# Side-chain substitutions in a minibinder against CheW

The target is the purine-binding chemotaxis protein CheW from *Soehngenia longivitae*.

Target sequence: MVQVIVFSLNNKLFAIPTNKVSEITKSVASIKVPNAPYWVEGLINLRGNVVTLLNLSKILSIDDGLCYNSIIILNYEDDLLGLLVDNVEQVLDIKEERIQILKKEDNQNIMGIIDIDNNIINVLDIEKLIGQIENKA

Starting minibinder: NESLEERFDELMENIDPYMEMMEEFIKRAKSPIAKRVLERAYPVIEELAESASPDAKKKLRELLELFAEFFEANQ

A model of the two together, with the target as the first chain:
């Protein structure tokens, strides 16, 4: 069994394993950092901790988010990173065999898909995705 | 015409929490993304400090000292 957080971004559904997530919070205003990469929204203060806020739609090269209501806080390399998304929809407990593995040479950021009630949920390899944008920054 | 220094002085009266956040960010950045964000911000901050009023310049110079420590630690 694996537990995932399901969220929306521009009417598409995504998921990431809960073991990568520190918390979920409502969006707050970020402060801008000059000359930051365009997929960096800015910095937020989370109870005294400074967190870099990333725009996931820009990282994925998809259309902009619709409402940007939620922030998913990740634990990444002894640091906190925020992902700006539209809404967190639910938490699912799912058997690993329910995740349909998709392997393509040019798309290693997707672990697989979950098909539930004719809704496709894209399970992200978030650590690999972040690692790739770090190399390009 | 308002100079860059005059506009920066108005911001500095209301941006002490902003400066605090930047100081904490510089001191605690660990991820490669955070480090890259700081590396990209530095030349803009340096340019602003050169044209700022005495009060704003003092605050920006304090940030630049923290940047110097960051670069030394993260060669």
């Amino acid at each position: 069994m694996v537990q995932v957080i399901v969220f929306s971004l521009n009417n598409k559904l995504f998921a990431i394993p809960t073991n990568k997530v520190s918390e979920i919070t409502k969006s707050v205003a970020s402060i801008k950092v000059p000359n930051a990469p365009y997929w960096v929204e800015g910095l937020i203060n989370l109870r005294g901790n400074v967190v870099t806020l990333l725009n996931l739609s820009k990282i994925l090269s998809i259309d902009d988010g619709l409402c940007y209501n939620s922030i998913i806080i990740l634990n990444y390399e002894d640091d906190l990173l925020g992902l700006l998304v539209d809404n967190v929809e639910q938490v699912l407990d799912i058997k690993e065999e329910r995740i349909q593995i998709l392997k393509k040479e040019d798309n290693q950021n997707i672990m697989g898909i979950i098909d539930i009630d004719n809704n496709i949920i894209n399970v992200l390899d978030i650590e690999k995705l972040i690692g790739q944008i770090e190399n390009k920054a | 015409n308002e100079s860059l220094e005059e506009r920066f002085d108005e911001l500095m009266e209301n941006i002490d929490p902003y400066m605090e956040m930047m100081e904490e960010f510089i001191k605690r950045a660990k991820s490669p993304i955070a480090k890259r964000v700081l590396e990209r911000a530095y030349p803009v901050i340096e340019e602003l400090a050169e044209s700022a009023s005495p009060d704003a310049k003092k605050k920006l110079r304090e940030l630049l000292e923290l940047f110097a420590e960051f670069f030394e630690a993260n060669q």

All structures and outcomes described here come from computational prediction, and none from experiment.

## Helices 2 and 3 of the binder

The first step, P32Y, replaces a proline at the start of binder helix 3 that rests against target E134. Predicted affinity goes up, and the variant becomes the working design. Y32 keeps the E134 contact and forms a hydrogen bond from its backbone to target E77. Binder S31 and I33 settle against target Y76, while I33 leaves target W39 and L54 and binder V37 leaves target V40. Proline has no amide hydrogen to donate, so freeing the backbone may matter more than adding the ring.

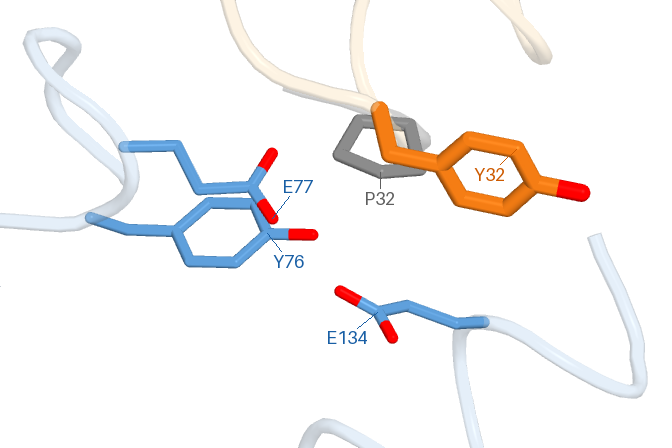
P32Y beside target Y76, E77 and E134, with the old side chain in gray, the new one in orange and the target's residues in blue. Here and below, any dashes link polar atoms that lie close in one sampled model; the text goes by what most predictions agree on, which may be fewer bonds.

E24L alters a helix 2 glutamate that only grazes target V50. In a word, the predicted effect is neutral. The leucine does pack against V50, but this extra nonpolar contact may be too peripheral to matter.

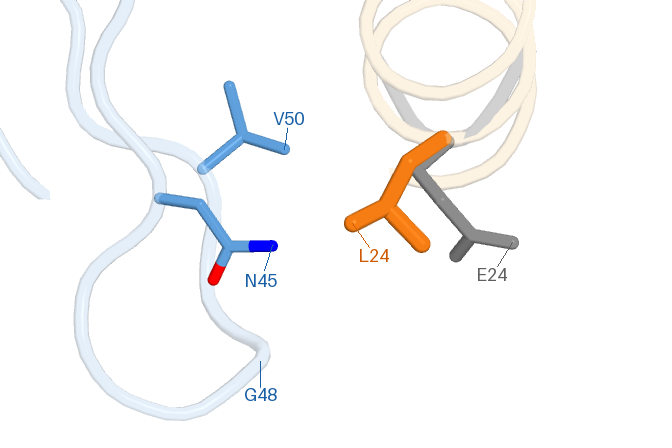
E24L with target N45, G48 and V50.

Binder M19, also in helix 2, makes no lasting contact with CheW. With M19I swapped in, the design is expected to bind much like the working design. Isoleucine does not engage the target either, which probably explains the indifference.

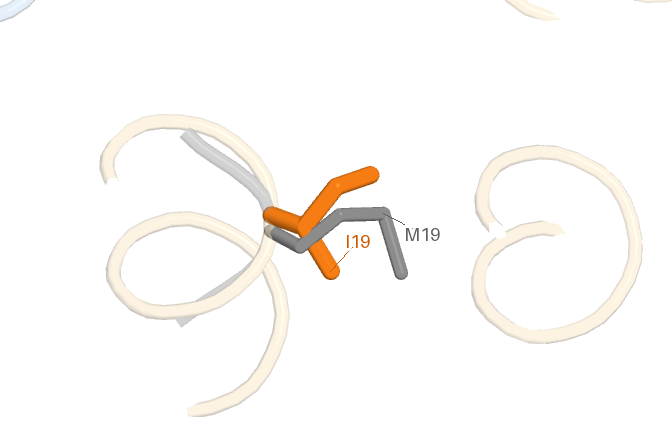
M19I, with no target residue near enough to be drawn.

R28S shortens a helix 2 arginine that brushes target N49 and D79. The variant performs like the working design in the prediction. Serine remains only marginally in touch with D79, and binder E24 now packs against target V50. The arginine's charge apparently contributes little, despite the nearby aspartate.

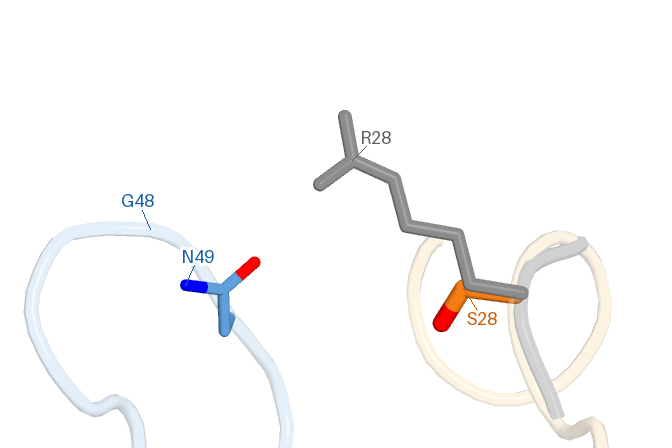
R28S with target G48 and N49.

## Around the target loop that carries P34

L11I exchanges a leucine in binder helix 1, which has no steady partner on the target, for its isomer. The substitution leaves modelled binding essentially as it is. I11 likewise forms no persistent contact, so the change in branching seems to go unnoticed at the interface.

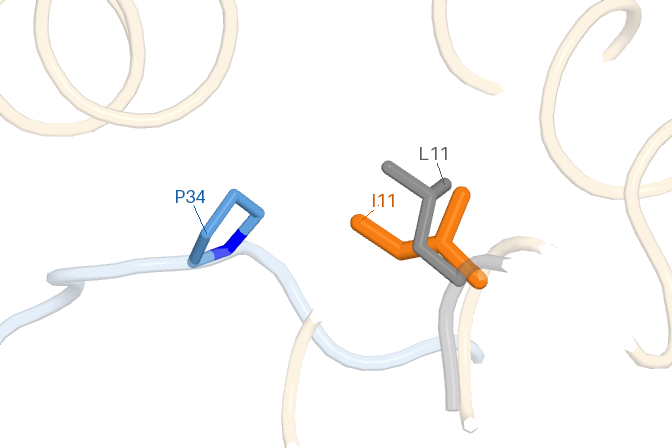
L11I with target P34.

R7E reverses the charge of another helix 1 residue without a stable target contact. The binder is predicted to hold CheW about as tightly as before. The glutamate just reaches target N35, and the sign of the charge appears unimportant here.

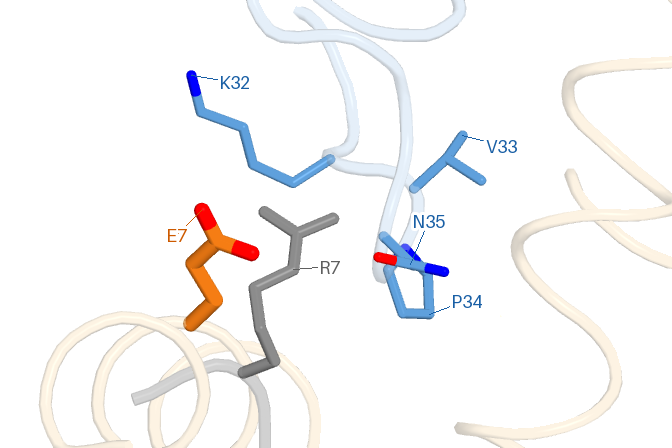
R7E with target K32, V33, P34 and N35.

R7L makes the same unengaged arginine nonpolar. Computed affinity goes down. Leucine packs against target P34, while at a distance binder S31 and I33 lose target Y76. A hydrophobic contact this close to the loop may nudge the binder into a less favorable seat, although the contacts do not establish this.

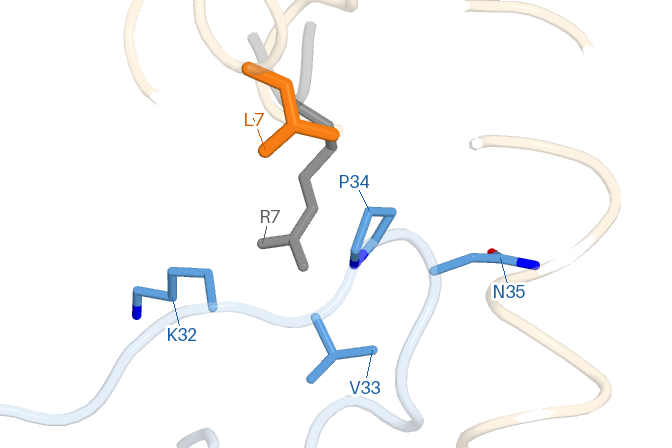
R7L with target K32, V33, P34 and N35.

R40M acts on helix 3, where the arginine lies against target P37 and forms hydrogen bonds to target N35 through both its backbone and its side chain. The prediction, in a word, is worse. Methionine packs against N35 and P37 and keeps the backbone bond, but it cannot donate a side-chain bond to the N35 backbone. That missing polar link is the likely cost.

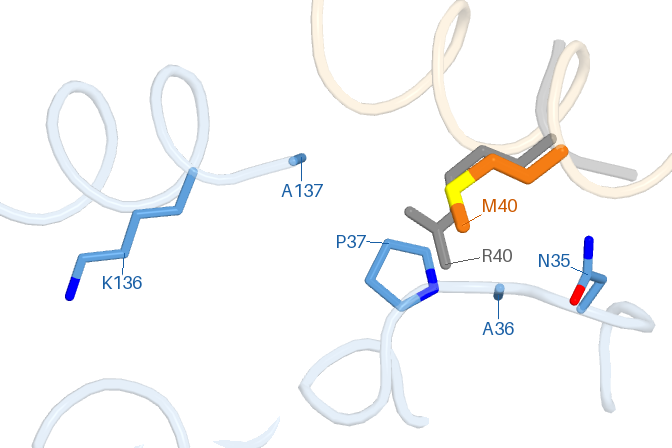
R40M with target N35, A36, P37, K136 and A137.

R7M returns to the helix 1 arginine, which has no settled partner. Swapping it in gives a weaker binder in the model. Like leucine, methionine packs against target P34, and binder S31 and I33 again lose target Y76. The agreement between a branched and a flexible side chain suggests that nonpolar packing from this position is unhelpful whatever its shape.

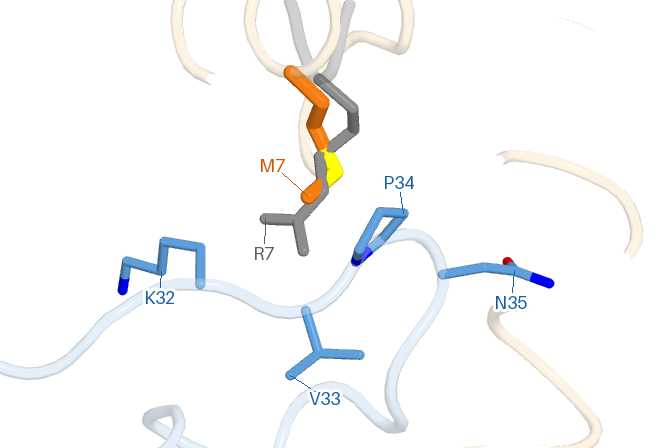
R7M with target K32, V33, P34 and N35.

## The hydrophobic surfaces facing helices 2 and 3

F25N puts a small polar residue in place of the helix 2 phenylalanine that covers target L43 and V50. The variant is predicted to underperform the working design by a wide margin. The binder shifts on the target: N25 leaves L43, touches G48 and V50, and forms a hydrogen bond to the backbone of target N49. Binder M21 also loses target I44 and V50. The ring probably anchors helix 2 on this nonpolar strand surface, and a new hydrogen bond is a poor replacement.

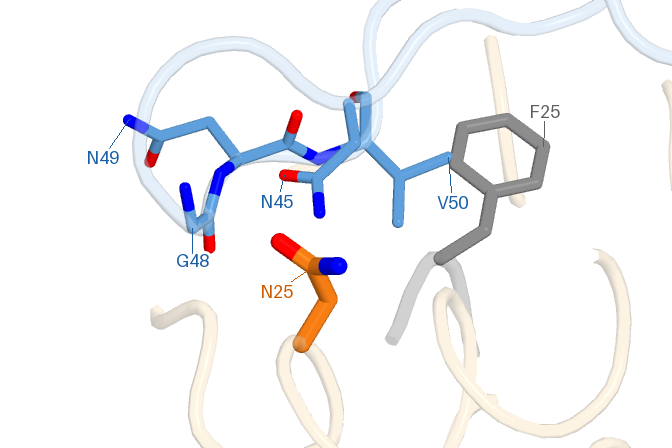
F25N with target N45, G48, N49 and V50, the old binder being laid onto the new pose.

Y18F removes the hydroxyl from a helix 2 tyrosine that lies against target I31 and P34. The substitution strengthens predicted binding and joins P32Y in the working design. Phenylalanine keeps both partners, and binder M22 now reaches target V33, although binder A41 and I45 lose P34. The hydroxyl bonded to the backbone of target K32 in the starting design, but that bond was already absent before this step. Removing it plausibly spares the cost of burying an unpaired polar group.

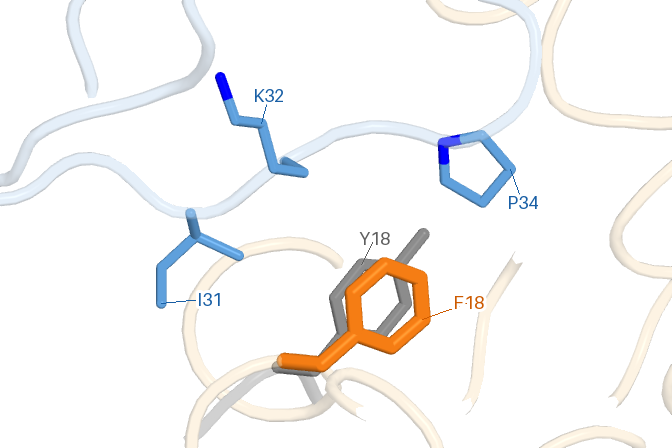
Y18F with target I31, K32 and P34.

I33L changes the branching of a helix 3 residue that sits among target Y76, L81, I133 and E134. The binder appears, in the model, to bind about as tightly. Leucine keeps L81 and E134, adds a backbone hydrogen bond to the latter, and trades Y76 and I133 for target W39, T52 and L54. The pocket seems to accept a side chain of this size in either arrangement.

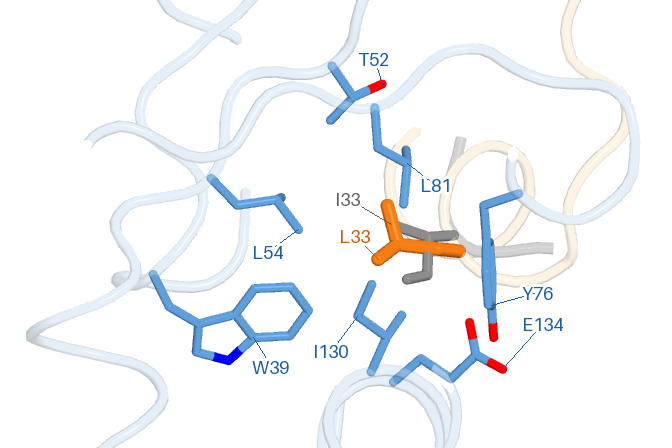
I33L with target W39, T52, L54, Y76, L81, I130 and E134.

F25Y adds a hydroxyl to the binder ring lying over target L43 and V50. Predicted affinity stays about the same. Tyrosine retains both contacts and forms a hydrogen bond to target T52, which may simply repay the cost of taking the hydroxyl out of water. Read alongside F25N, this points to the ring as the important feature.

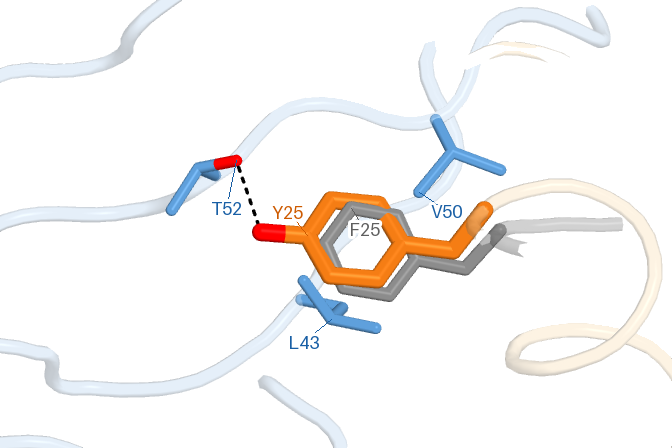
F25Y with target L43, V50 and T52.

E24L is now tested in the presence of F18, with the glutamate still only skimming target V50. The computed verdict is again neutral. Leucine packs against V50, and binder R28 gains a hydrogen bond to the backbone of target G48. Extending the hydrophobic patch in this direction seems to bring no net benefit in either background.

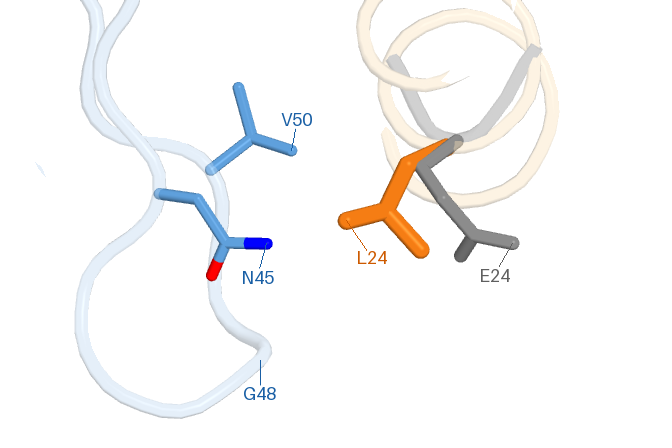
E24L with target N45, G48 and V50.

## Along helix 3 and the neighboring edge of helix 1

V44Y enlarges a helix 3 valine that touches target P34 and N35. With tyrosine swapped in, the design is expected to be a weaker binder. The ring gains no new partner, and at the other end of the helix binder I33 moves from target Y76 and I133 toward W39 and L54. The added bulk may lever the helix out of its preferred position.

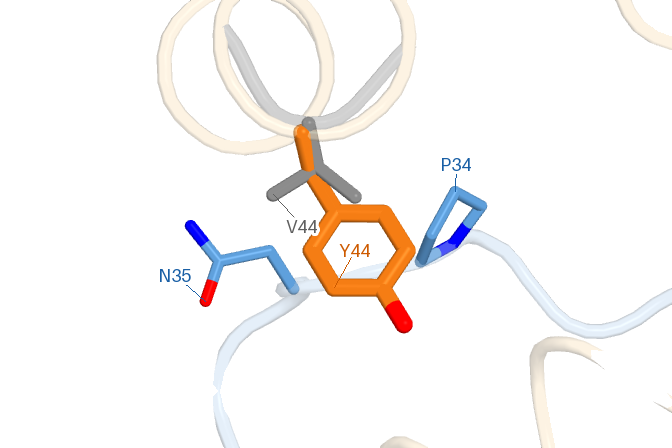
V44Y with target P34 and N35.

R7Q offers an uncharged polar residue in place of the helix 1 arginine, which still lacks a steady contact. This variant is predicted to perform on a par with the working design, even though glutamine forms a hydrogen bond to the backbone of target N35. Arginine, glutamate and glutamine are thus interchangeable here, and polarity is what appears to separate them from leucine and methionine.

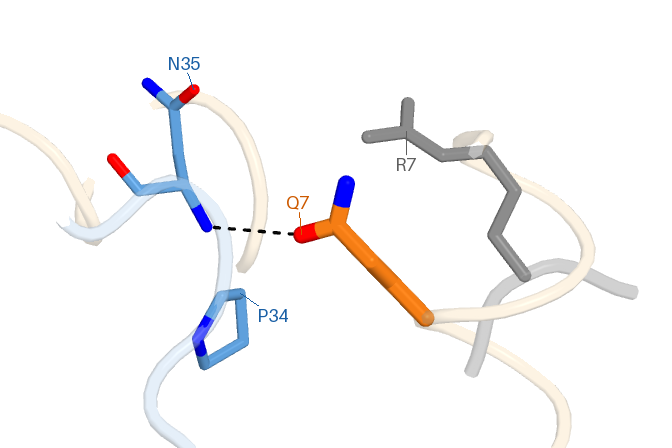
R7Q with target P34 and N35.

Y32K replaces the binder tyrosine that packs against target E134 and bonds through its backbone to target E77. Modelled binding is left much as it is. Lysine preserves both interactions, supporting the inference that P32Y helped by freeing the backbone. Binder S31 and I33 lose target Y76 here without penalty, so that loss alone is unlikely to explain the weaker predictions that accompanied it earlier.

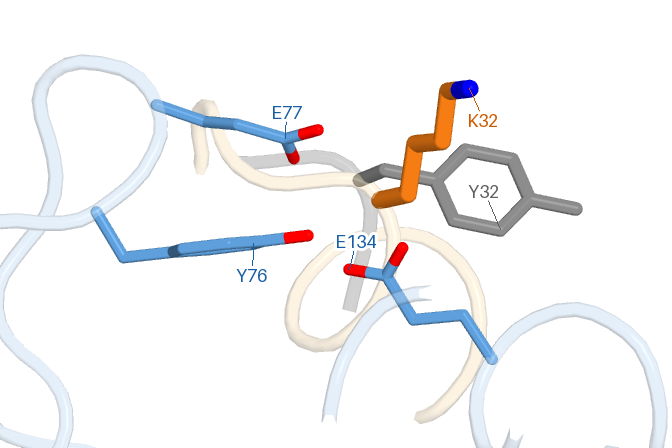
Y32K with target Y76, E77 and E134.

I33F introduces a ring at the binder position surrounded by target Y76, L81, I133 and E134. The binder is predicted to bind far less tightly. Phenylalanine gives up Y76 and reaches target W39, T52 and L54, much as leucine did, but binder K30 now also loses its backbone hydrogen bond to target D79. The ring probably overfills the pocket and displaces the preceding binder loop, in spite of its broad contacts.

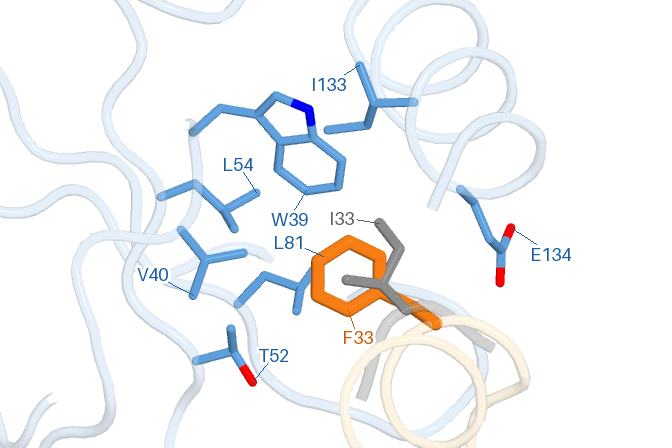
I33F with target W39, V40, T52, L54, L81, I133 and E134.

R40S truncates the helix 3 arginine that bonds to target N35 and lies against target P37. Predicted affinity falls. Serine keeps only the bond made by its own backbone, and binder K30 disengages from target D79. Both serine and methionine lack the side-chain bond to the N35 backbone, which suggests that this position needs length and a hydrogen-bond donor together.

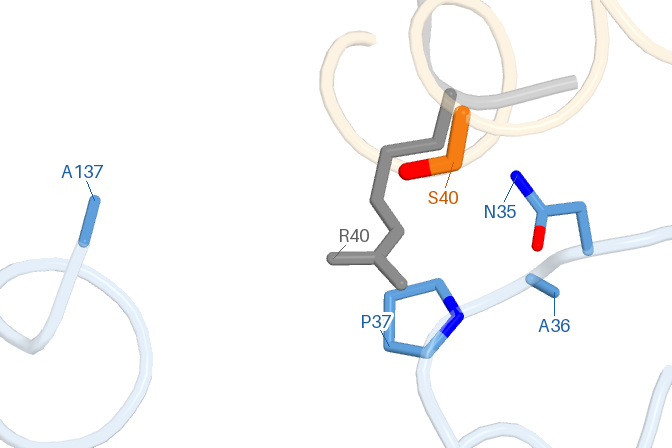
R40S with target N35, A36, P37 and A137.

## What CheW asks of a binder

The best design carries Y18F+P32Y. It is predicted to bind far better than the starting design, and its interface is modelled with confidence.

Final minibinder: NESLEERFDELMENIDPFMEMMEEFIKRAKSYIAKRVLERAYPVIEELAESASPDAKKKLRELLELFAEFFEANQ

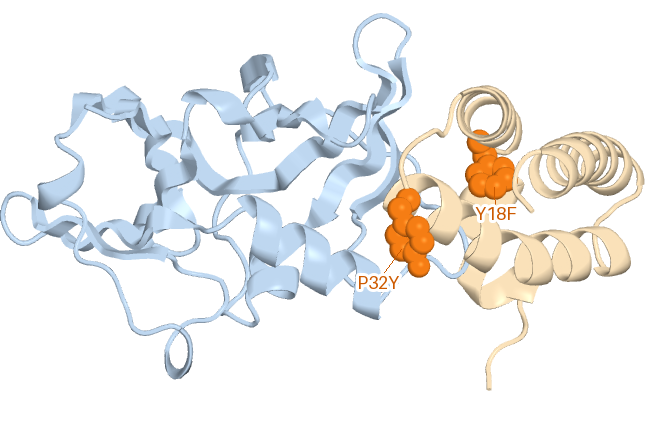
The whole final complex, with the target in pale blue, the binder in pale orange and the side chains changed by Y18F+P32Y as orange spheres.

On binder helix 2, the predictions favor phenylalanine over tyrosine at position 18, against target I31 and P34, and an aromatic ring at position 25, over target L43 and V50. Binder M21 lies across the same hydrophobic surface, though it was never varied.

On helix 3, they favor a backbone at position 32 that is free to bond to target E77, with tyrosine and lysine serving about equally. Position 33 suits isoleucine or leucine in the pocket by target L81. Position 40 suits arginine, which reaches the backbone of target N35, and position 44 suits the compact valine beside target P34. The binder loop at K30 and S31, also unvaried, supplies backbone bonds to target D79.

The predictions disfavor proline at binder position 32, a small polar residue at 25, aromatic bulk at 33 or 44, methionine or serine at 40, and nonpolar residues at 7. The substitutions tried at 11, 19, 24 and 28 make little difference. Overall, the modelled interface rewards side chains of fitting size and polarity, and added contacts alone are no guide to improvement.